User: What surface does my antibody Fv cover on its target, a winged helix DNA-binding domain-containing protein from Micrococcaceae?

The target sequence: MNLAMNTYRDDWLKAVIADKAVSGGTWLVASAIACAMGPGRLATTDWQTLNASLRRDRSNPAMLASIKELEDAGYVERYLGDGRASTQGWRLTRPGKE

The starting Fv: VH: EVQLVQSGAEVKKPGASVKVSCKASGYTFTSRSMHWVRQAPGQGLEWIGYIDPNSGFTTYRRKFQGRVTMTADTSTSTVYMELSSLRSEDTAVYYCARRGYRTPAFAYWGQGTLVTVSS VL: DVQVTQSPSSLSASVGDRVTITCRSSQSHLNLLDFGRASWYLHKPGKAPQLLIYEASDRASGVPDRFSGSGSGTDFTLTISSLQPEDFATYYCQQTVVSIRTFGQGTKVEIK

Structure prediction before any mutation:
Amino acid sequence: MNLAMNTYRDDWLKAVIADKAVSGGTWLVASAIACAMGPGRLATTDWQTLNASLRRDRSNPAMLASIKELEDAGYVERYLGDGRASTQGWRLTRPGKE
Amino acid sequence: EVQLVQSGAEVKKPGASVKVSCKASGYTFTSRSMHWVRQAPGQGLEWIGYIDPNSGFTTYRRKFQGRVTMTADTSTSTVYMELSSLRSEDTAVYYCARRGYRTPAFAYWGQGTLVTVSS
Amino acid sequence: DVQVTQSPSSLSASVGDRVTITCRSSQSHLNLLDFGRASWYLHKPGKAPQLLIYEASDRASGVPDRFSGSGSGTDFTLTISSLQPEDFATYYCQQTVVSIRTFGQGTKVEIK
């Protein structure tokens, strides 16, 4: 078992929680994304599935606002898999100092 | 301050390859992806793709897949974009660009590298 | 692929004029996560592009308040309320669709 992936997930979540640009309502969303993280720091999922994983209506629009917060703060990047439109998700990233 | 400094102008023949560098400073190099954008003479800006220097993960616009390769050297904080099988329409100024602190929009740009492809 | 079209492609204007530029993406690939993800850049020959507006309406640091952005969905507008001599340049919008960054073809603003 490669513990380096678990360490990255933990460090990523700690960074999100400490960042004042990320609201407390978004921490639950960040946790759901972190739970979906697989090899390559990729969370292969969609915003409707993230809603369902949190026991929310699949089309709850608050999910879009939370993902936008994480994207704007630089904690996730949308990814294009092999170029097919059906592949989507996020790469977990961490901002550096500026 | 964030600075992106690119390599100098290149003149190439059709069929050759070119490798443009972008040296980053003023931030943690592996914390942000680096994007490449070009502008051919008389044309608009065209996004090529990006590299995540932390993992080496890349995404390229379909038009460039198979001809572009992006790499990163963390020891020198430098990204490279190599474009192969050059054609005259690849003549352009090539820019590296990075997202802003609080926005995915490109707040930081390199000075540009002119690549001229001529027979 | 999604196309981003600016209108007009060029315009002539005088100092002090109000200028409006529009940006529209094709509707074949609408993604709700990409709503409001429009940005505007100013580009002068021999210089790197300069970010003016992000998130449809937020002004980048150091950008004068005569520049404003609006819009939602796939339709966005850049307005220059009173054109200044330094504003004659080419303007690009950028929209993101499924992580692909797509620029409009540009709008050249020339002196009349």

Model: It covers a helix face running from target Leu64 to Asp72, the stretch from Glu77 to Leu80, and the strand and tail from Arg91 to Glu98. Acidic and basic side chains mingle there with small hydrophobic patches. Every structure and outcome here is a model's prediction, with nothing measured in an assay. Binder residues are marked heavy or light, and numbering is sequential along each chain.

User: The first round is light Glu55→Tyr. What happens?

Model: Light Glu55, in CDR-L2, lies against target Lys68 and forms a salt bridge with it, close to the like-charged Asp72. The swap comes out far behind the starting design in the prediction. The model finds no reliable pose, so it is only an inference that a neutral ring cannot replace the charge pairing with Lys68.

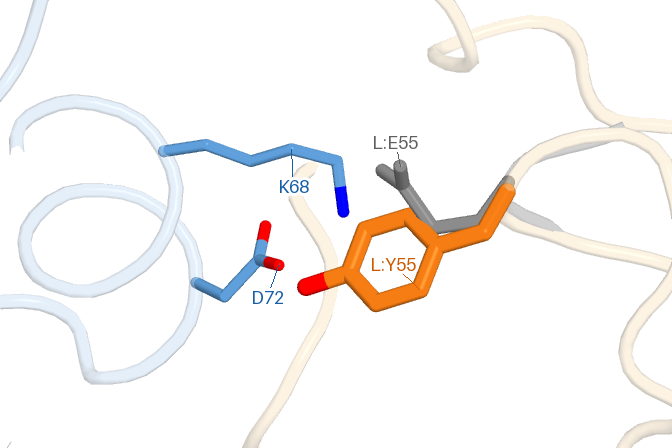
Light Glu55→Tyr is overlaid on the earlier pose near target Lys68 and Asp72, with the old side chain gray, the new one orange and target residues blue. Each close-up shows one of several predicted models, with close polar atoms joined by dashes; only those that persist from model to model count as bonds in the text.

User: What about heavy Ser31→Pro?

Model: This CDR-H1 serine rests on target Pro95 and hydrogen-bonds to the backbone of Gly96. With proline, the design is far less likely to bind, by the model. No dependable placement emerges. Proline restricts the backbone and lacks an amide hydrogen, which may distort the loop facing the target's tail.

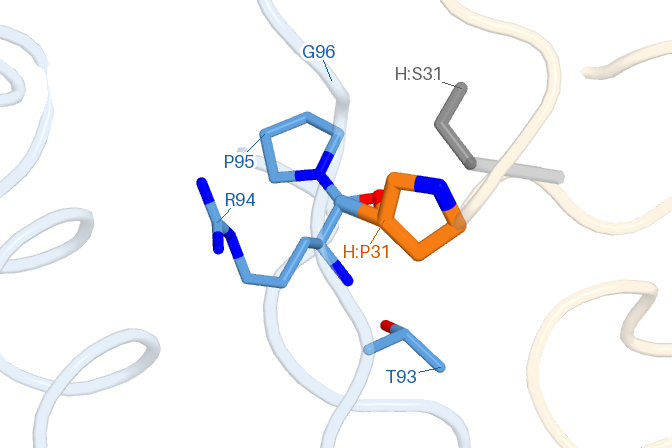
Heavy Ser31→Pro is shown with target Thr93, Arg94, Pro95 and Gly96.

User: And heavy Ser31→Leu?

Model: It replaces the same serine beside target Pro95 and Gly96, and is inferior by the score. Leucine leans on target Arg94 instead, while heavy Arg32 leaves Pro95 for hydrogen bonds to target Thr93 and the Arg94 backbone. The larger side chain seems to shift how loop and tail meet.

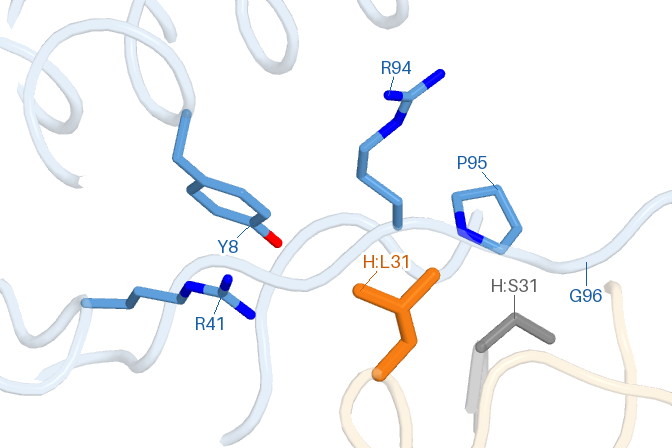
Heavy Ser31→Leu appears with target residues including Arg94, Pro95 and Gly96.

User: How does light His29→Tyr fare?

Model: Light His29, in CDR-L1, has no lasting contact with the target. The variant comes out ahead in the prediction and becomes the incumbent, the design that subsequent swaps build on. Tyrosine makes no stable contact either, though heavy Arg32 gains a salt bridge to target Glu98. An indirect effect on loop shape is possible, but the local contacts do not explain the gain.

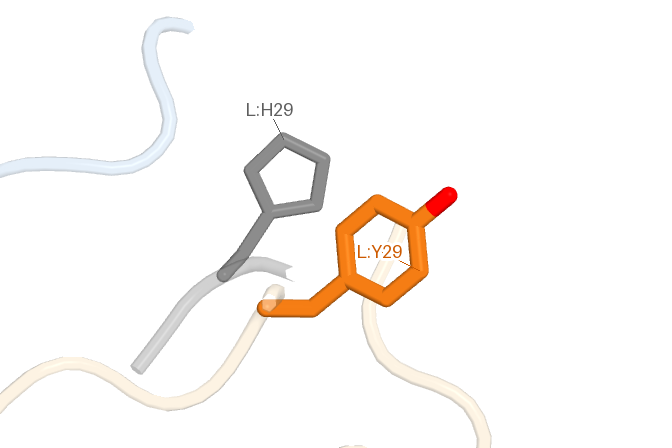
Light His29→Tyr is shown with no target residue near enough to draw.

User: What does light Arg37→Ile do?

Model: This CDR-L1 arginine forms salt bridges with target Glu71 and Asp72 and lies against Lys68, whose positive charge is nearby, as is that of target Arg78. Isoleucine is expected to hurt greatly. The model cannot place the variant with confidence, plausibly because a short hydrophobic side chain leaves the helix's acids without their partner.

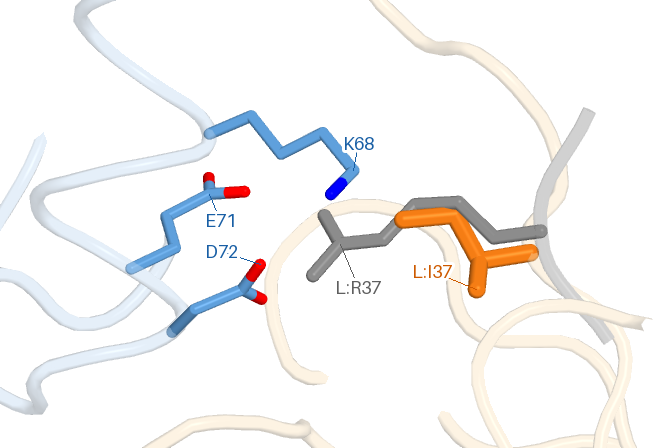
Light Arg37→Ile is overlaid on the earlier pose beside target Lys68, Glu71 and Asp72.

User: And heavy Arg102→Lys?

Model: In the incumbent, this CDR-H3 arginine only grazes target Asp72, although in the starting design it pairs with target Asp19. Lysine is far inferior by the score, and its pose is uncertain. Since the charge is kept, arginine's reach or its flat guanidinium group may matter, but such a faint contact does not explain so large a loss.

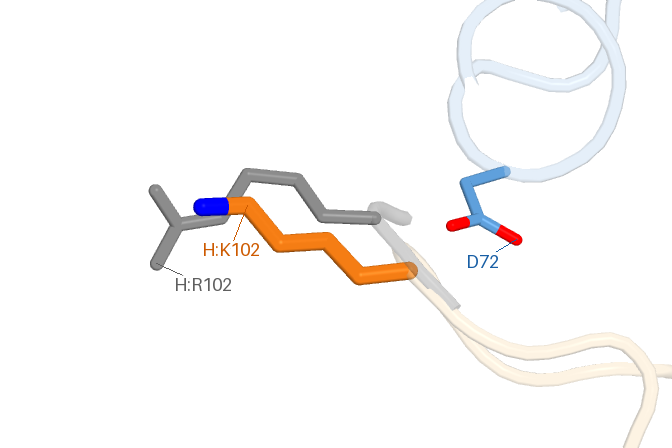
Heavy Arg102→Lys is shown near target Asp72.

User: What comes of heavy Arg99→Val?

Model: Heavy Arg99, also in CDR-H3, hydrogen-bonds to the backbone of target Glu71 and Asp72. Valine falls far behind the incumbent in the prediction, with no trustworthy pose. Backbone carbonyls near the end of a helix welcome a positive hydrogen-bond donor, and valine's inability to fill that role is the likely cost.

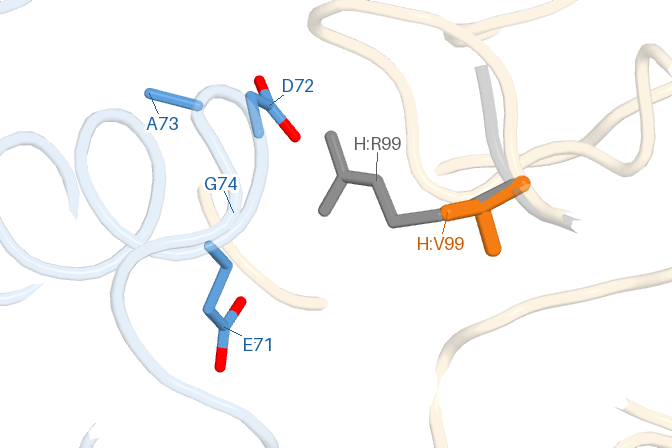
Heavy Arg99→Val is overlaid on the earlier pose with target Glu71, Asp72, Ala73 and Gly74.

User: How about heavy Tyr50→Arg?

Model: This CDR-H2 tyrosine just brushes target Glu77 and Arg78. By the model, the variant is much less likely to bind. Arginine does form a salt bridge with Glu77, but packing is lost elsewhere: heavy Pro104 with target Asp72, light Leu32 with target Trp47, and light Leu33 with target Trp90. Accommodating the new pair seems to disturb the wider fit.

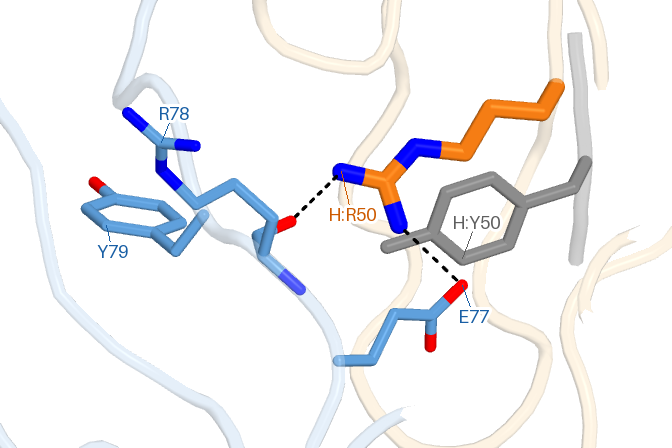
Heavy Tyr50→Arg appears beside target Glu77, Arg78 and Tyr79.

User: What happens with heavy Arg102→Ser?

Model: The arginine, again, only skims target Asp72. Serine is expected to hurt badly, and the model settles on no firm pose. With lysine also faring poorly, something specific to arginine seems to count, perhaps in shaping CDR-H3 or reaching target Asp19.

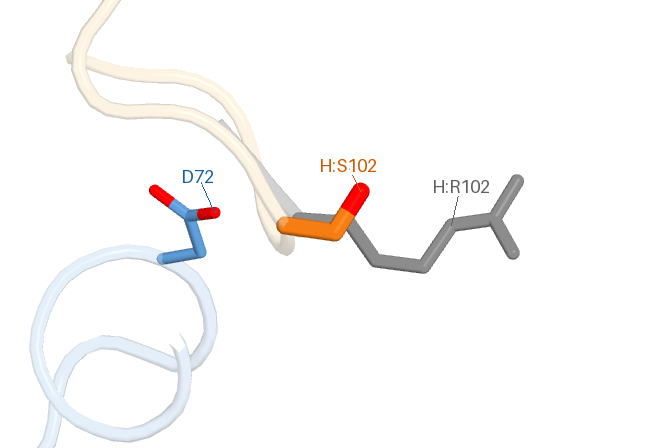
Heavy Arg102→Ser is overlaid on the earlier pose near target Asp72.

User: And light Arg37→Tyr?

Model: This replaces the arginine that bridges to target Glu71 and Asp72. The result is far inferior by the score, with no reliable structure to inspect. Neither isoleucine nor a large polar ring substitutes, which suggests that the position needs its positive charge.

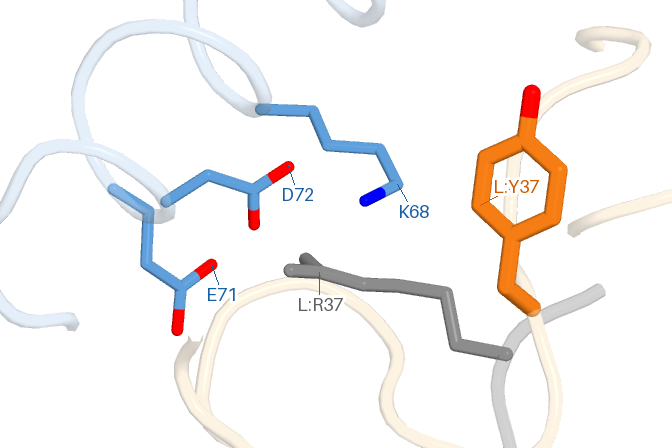
Light Arg37→Tyr is shown with target Lys68, Glu71 and Asp72.

User: What does heavy Ser55→Asp do?

Model: In the incumbent, this CDR-H2 serine makes only glancing contact with target Arg91. Aspartate comes out far ahead in the prediction and joins light Tyr29 in the new incumbent. It lies against target Arg41 and forms salt bridges with Arg41 and Arg91, while heavy Tyr50 now packs against and hydrogen-bonds to target Glu77. A carboxylate probably suits this basic patch far better than a neutral hydroxyl, and may seat the whole loop more closely.

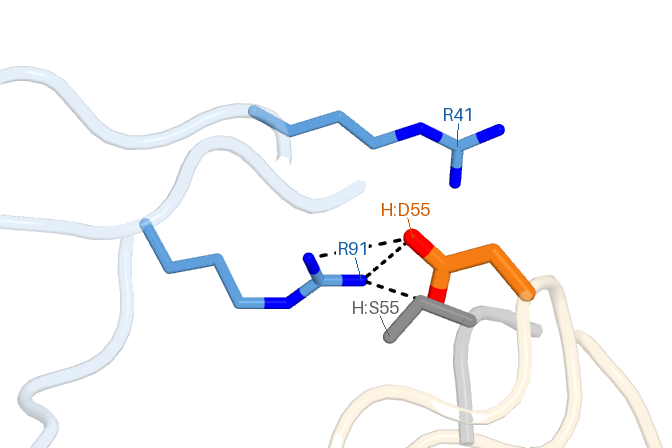
Heavy Ser55→Asp appears with target Arg41 and Arg91.

User: How does light Asn31→Asp fare?

Model: Light Asn31, in CDR-L1, has no persistent target contact. The swap comes out about level in the prediction and is not kept. Aspartate grazes target Trp47, and heavy Tyr50 loses its hydrogen bond to target Glu77. This added charge finds no salt-bridge partner, which may be why it brings no benefit.

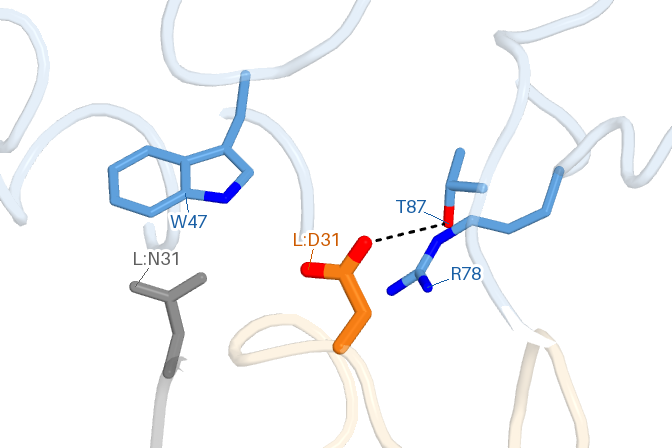
Light Asn31→Asp is shown near target Trp47, Arg78 and Thr87, with the old binder overlaid on the new pose.

User: What about light Leu33→Lys?

Model: This CDR-L1 leucine sits against target Leu64. With lysine the design is less likely to bind, by the model. The new side chain holds no steady contact, and heavy Thr59 loses its hydrogen bond to the backbone of target Leu80. Lysine appears to give up a hydrophobic contact and offer nothing in return.

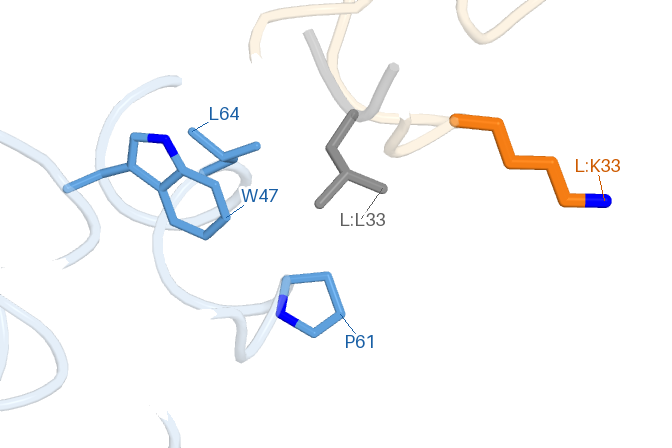
Light Leu33→Lys appears near target Trp47, Pro61 and Leu64.

User: And light Phe35→Glu?

Model: Light Phe35, in the same loop, lightly touches target Lys68. The swap is expected to hurt. Glutamate forms no lasting contact, even with that lysine, and the bond from heavy Tyr50 to target Glu77 goes. That bond also disappears in the level light Asn31→Asp round, so the contacts explain little. The ring may help support its own loop.

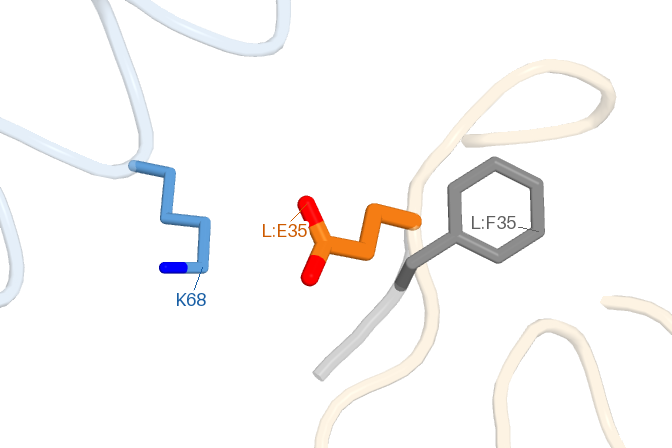
Light Phe35→Glu is shown beside target Lys68.

User: What comes of light Leu33→Asn?

Model: The swap again removes the leucine resting on target Leu64. It is roughly equal by the score, so the incumbent stays. Asparagine hydrogen-bonds to the backbone of target Thr45 and Trp47, nestles against Asp46, Thr87 and Trp90, and bonds through its own backbone to target Arg78. Light Phe35 also gains packing with target Ile67. Unlike lysine, asparagine seems to repay the lost contact through a different arrangement.

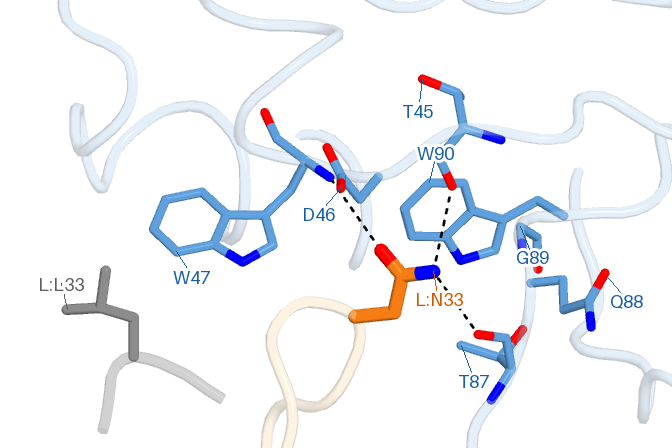
Light Leu33→Asn is shown with target residues including Thr45, Asp46, Trp47, Thr87 and Trp90, with the old binder overlaid on the new pose.

User: How about heavy Thr59→Tyr?

Model: This CDR-H2 threonine touches target Tyr79 and hydrogen-bonds to the backbone of Leu80. Tyrosine comes out behind in the prediction. It keeps the Tyr79 contact but drops the hydrogen bond, and heavy Tyr50 loses its packing with target Glu77 and its bond to the Arg78 backbone. Although light Val98 gains contact with target Arg78, the bulkier ring probably loosens CDR-H2's fit.

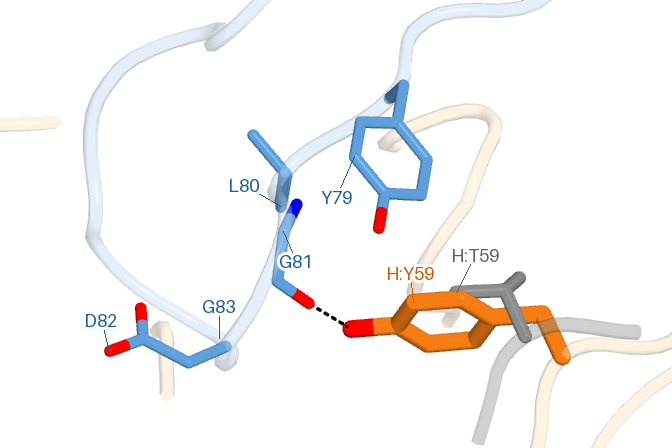
Heavy Thr59→Tyr appears along the target stretch from Tyr79 to Gly83.

User: What happens with heavy Tyr50→Ser?

Model: In the incumbent, heavy Tyr50 lies against target Glu77 and hydrogen-bonds to it and to the Arg78 backbone. Serine is inferior by the score. It has no stable target contact, heavy Thr59 loses its bond to target Leu80, and light Arg37 comes off target Lys68. Given the arginine result too, the site seems to favor a ring that holds a hydroxyl at the proper distance.

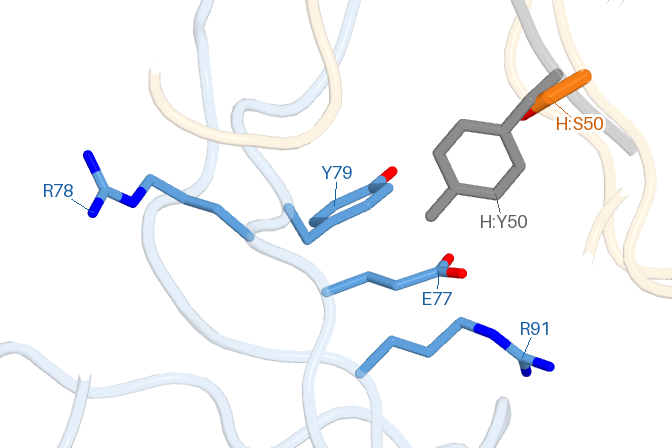
Heavy Tyr50→Ser is shown with target Glu77, Arg78, Tyr79 and Arg91.

User: And heavy Ser31→Leu on the present incumbent?

Model: Here the serine simply rests on target Pro95. Leucine again leaves the design less likely to bind, by the model, even though it touches target Arg94, Pro95 and Glu98. With no Gly96 hydrogen bond to lose this time, the contacts do not account for the drop. The proline and leucine results together suggest a preference for a small polar residue.

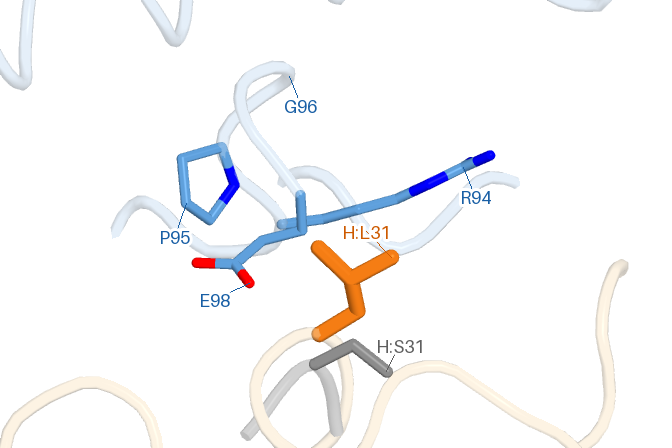
Heavy Ser31→Leu appears with target Arg94, Pro95, Gly96 and Glu98.

User: Which design is best overall?

Model: The one carrying light His29→Tyr/heavy Ser55→Asp. It comes out far ahead of the starting design in the prediction, and its interface is modelled with confidence.

Its sequence: VH: EVQLVQSGAEVKKPGASVKVSCKASGYTFTSRSMHWVRQAPGQGLEWIGYIDPNDGFTTYRRKFQGRVTMTADTSTSTVYMELSSLRSEDTAVYYCARRGYRTPAFAYWGQGTLVTVSS VL: DVQVTQSPSSLSASVGDRVTITCRSSQSYLNLLDFGRASWYLHKPGKAPQLLIYEASDRASGVPDRFSGSGSGTDFTLTISSLQPEDFATYYCQQTVVSIRTFGQGTKVEIK

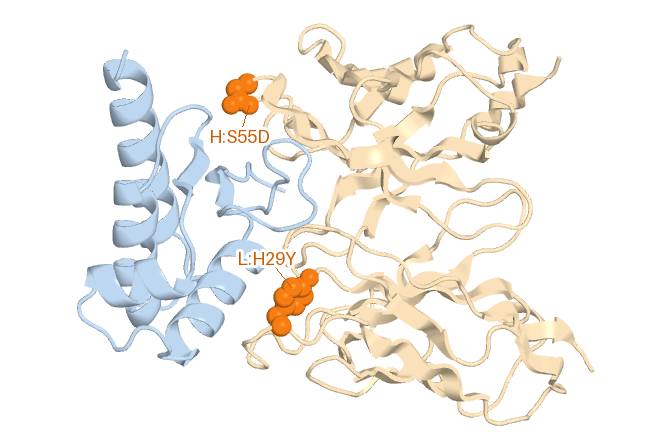
The whole final complex is shown with the target pale blue, the binder pale orange, and light Tyr29 and heavy Asp55 as orange spheres.

User: So what does this target want from a binder?

Model: The predictions favor charges matched patch by patch. Target Arg41 and Arg91 suit an acid at heavy 55, with heavy Asp52 also pairing with Arg91. The helix suits an arginine at light 37 for target Glu71, a glutamate at light 55 for target Lys68, and an arginine at heavy 99 for its backbone. Heavy 102, which reaches target Asp19 in the final design, favors arginine even over lysine.

Along target Glu77 to Leu80, they favor the hydrogen bonding of heavy Tyr50 and Thr59, and beside target Pro95, a small serine at heavy 31. Light 33 accepts leucine or asparagine. Tyrosine at light 29 and phenylalanine at light 35 are preferred for reasons the contacts leave unclear.

The predictions argue against replacing the helix's charged partners with neutral residues, putting proline or leucine at heavy 31, enlarging heavy 59, shrinking heavy 50, and introducing arginine at heavy 50, lysine at light 33 or glutamate at light 35. A new salt bridge is expected to help where the surrounding fit survives it.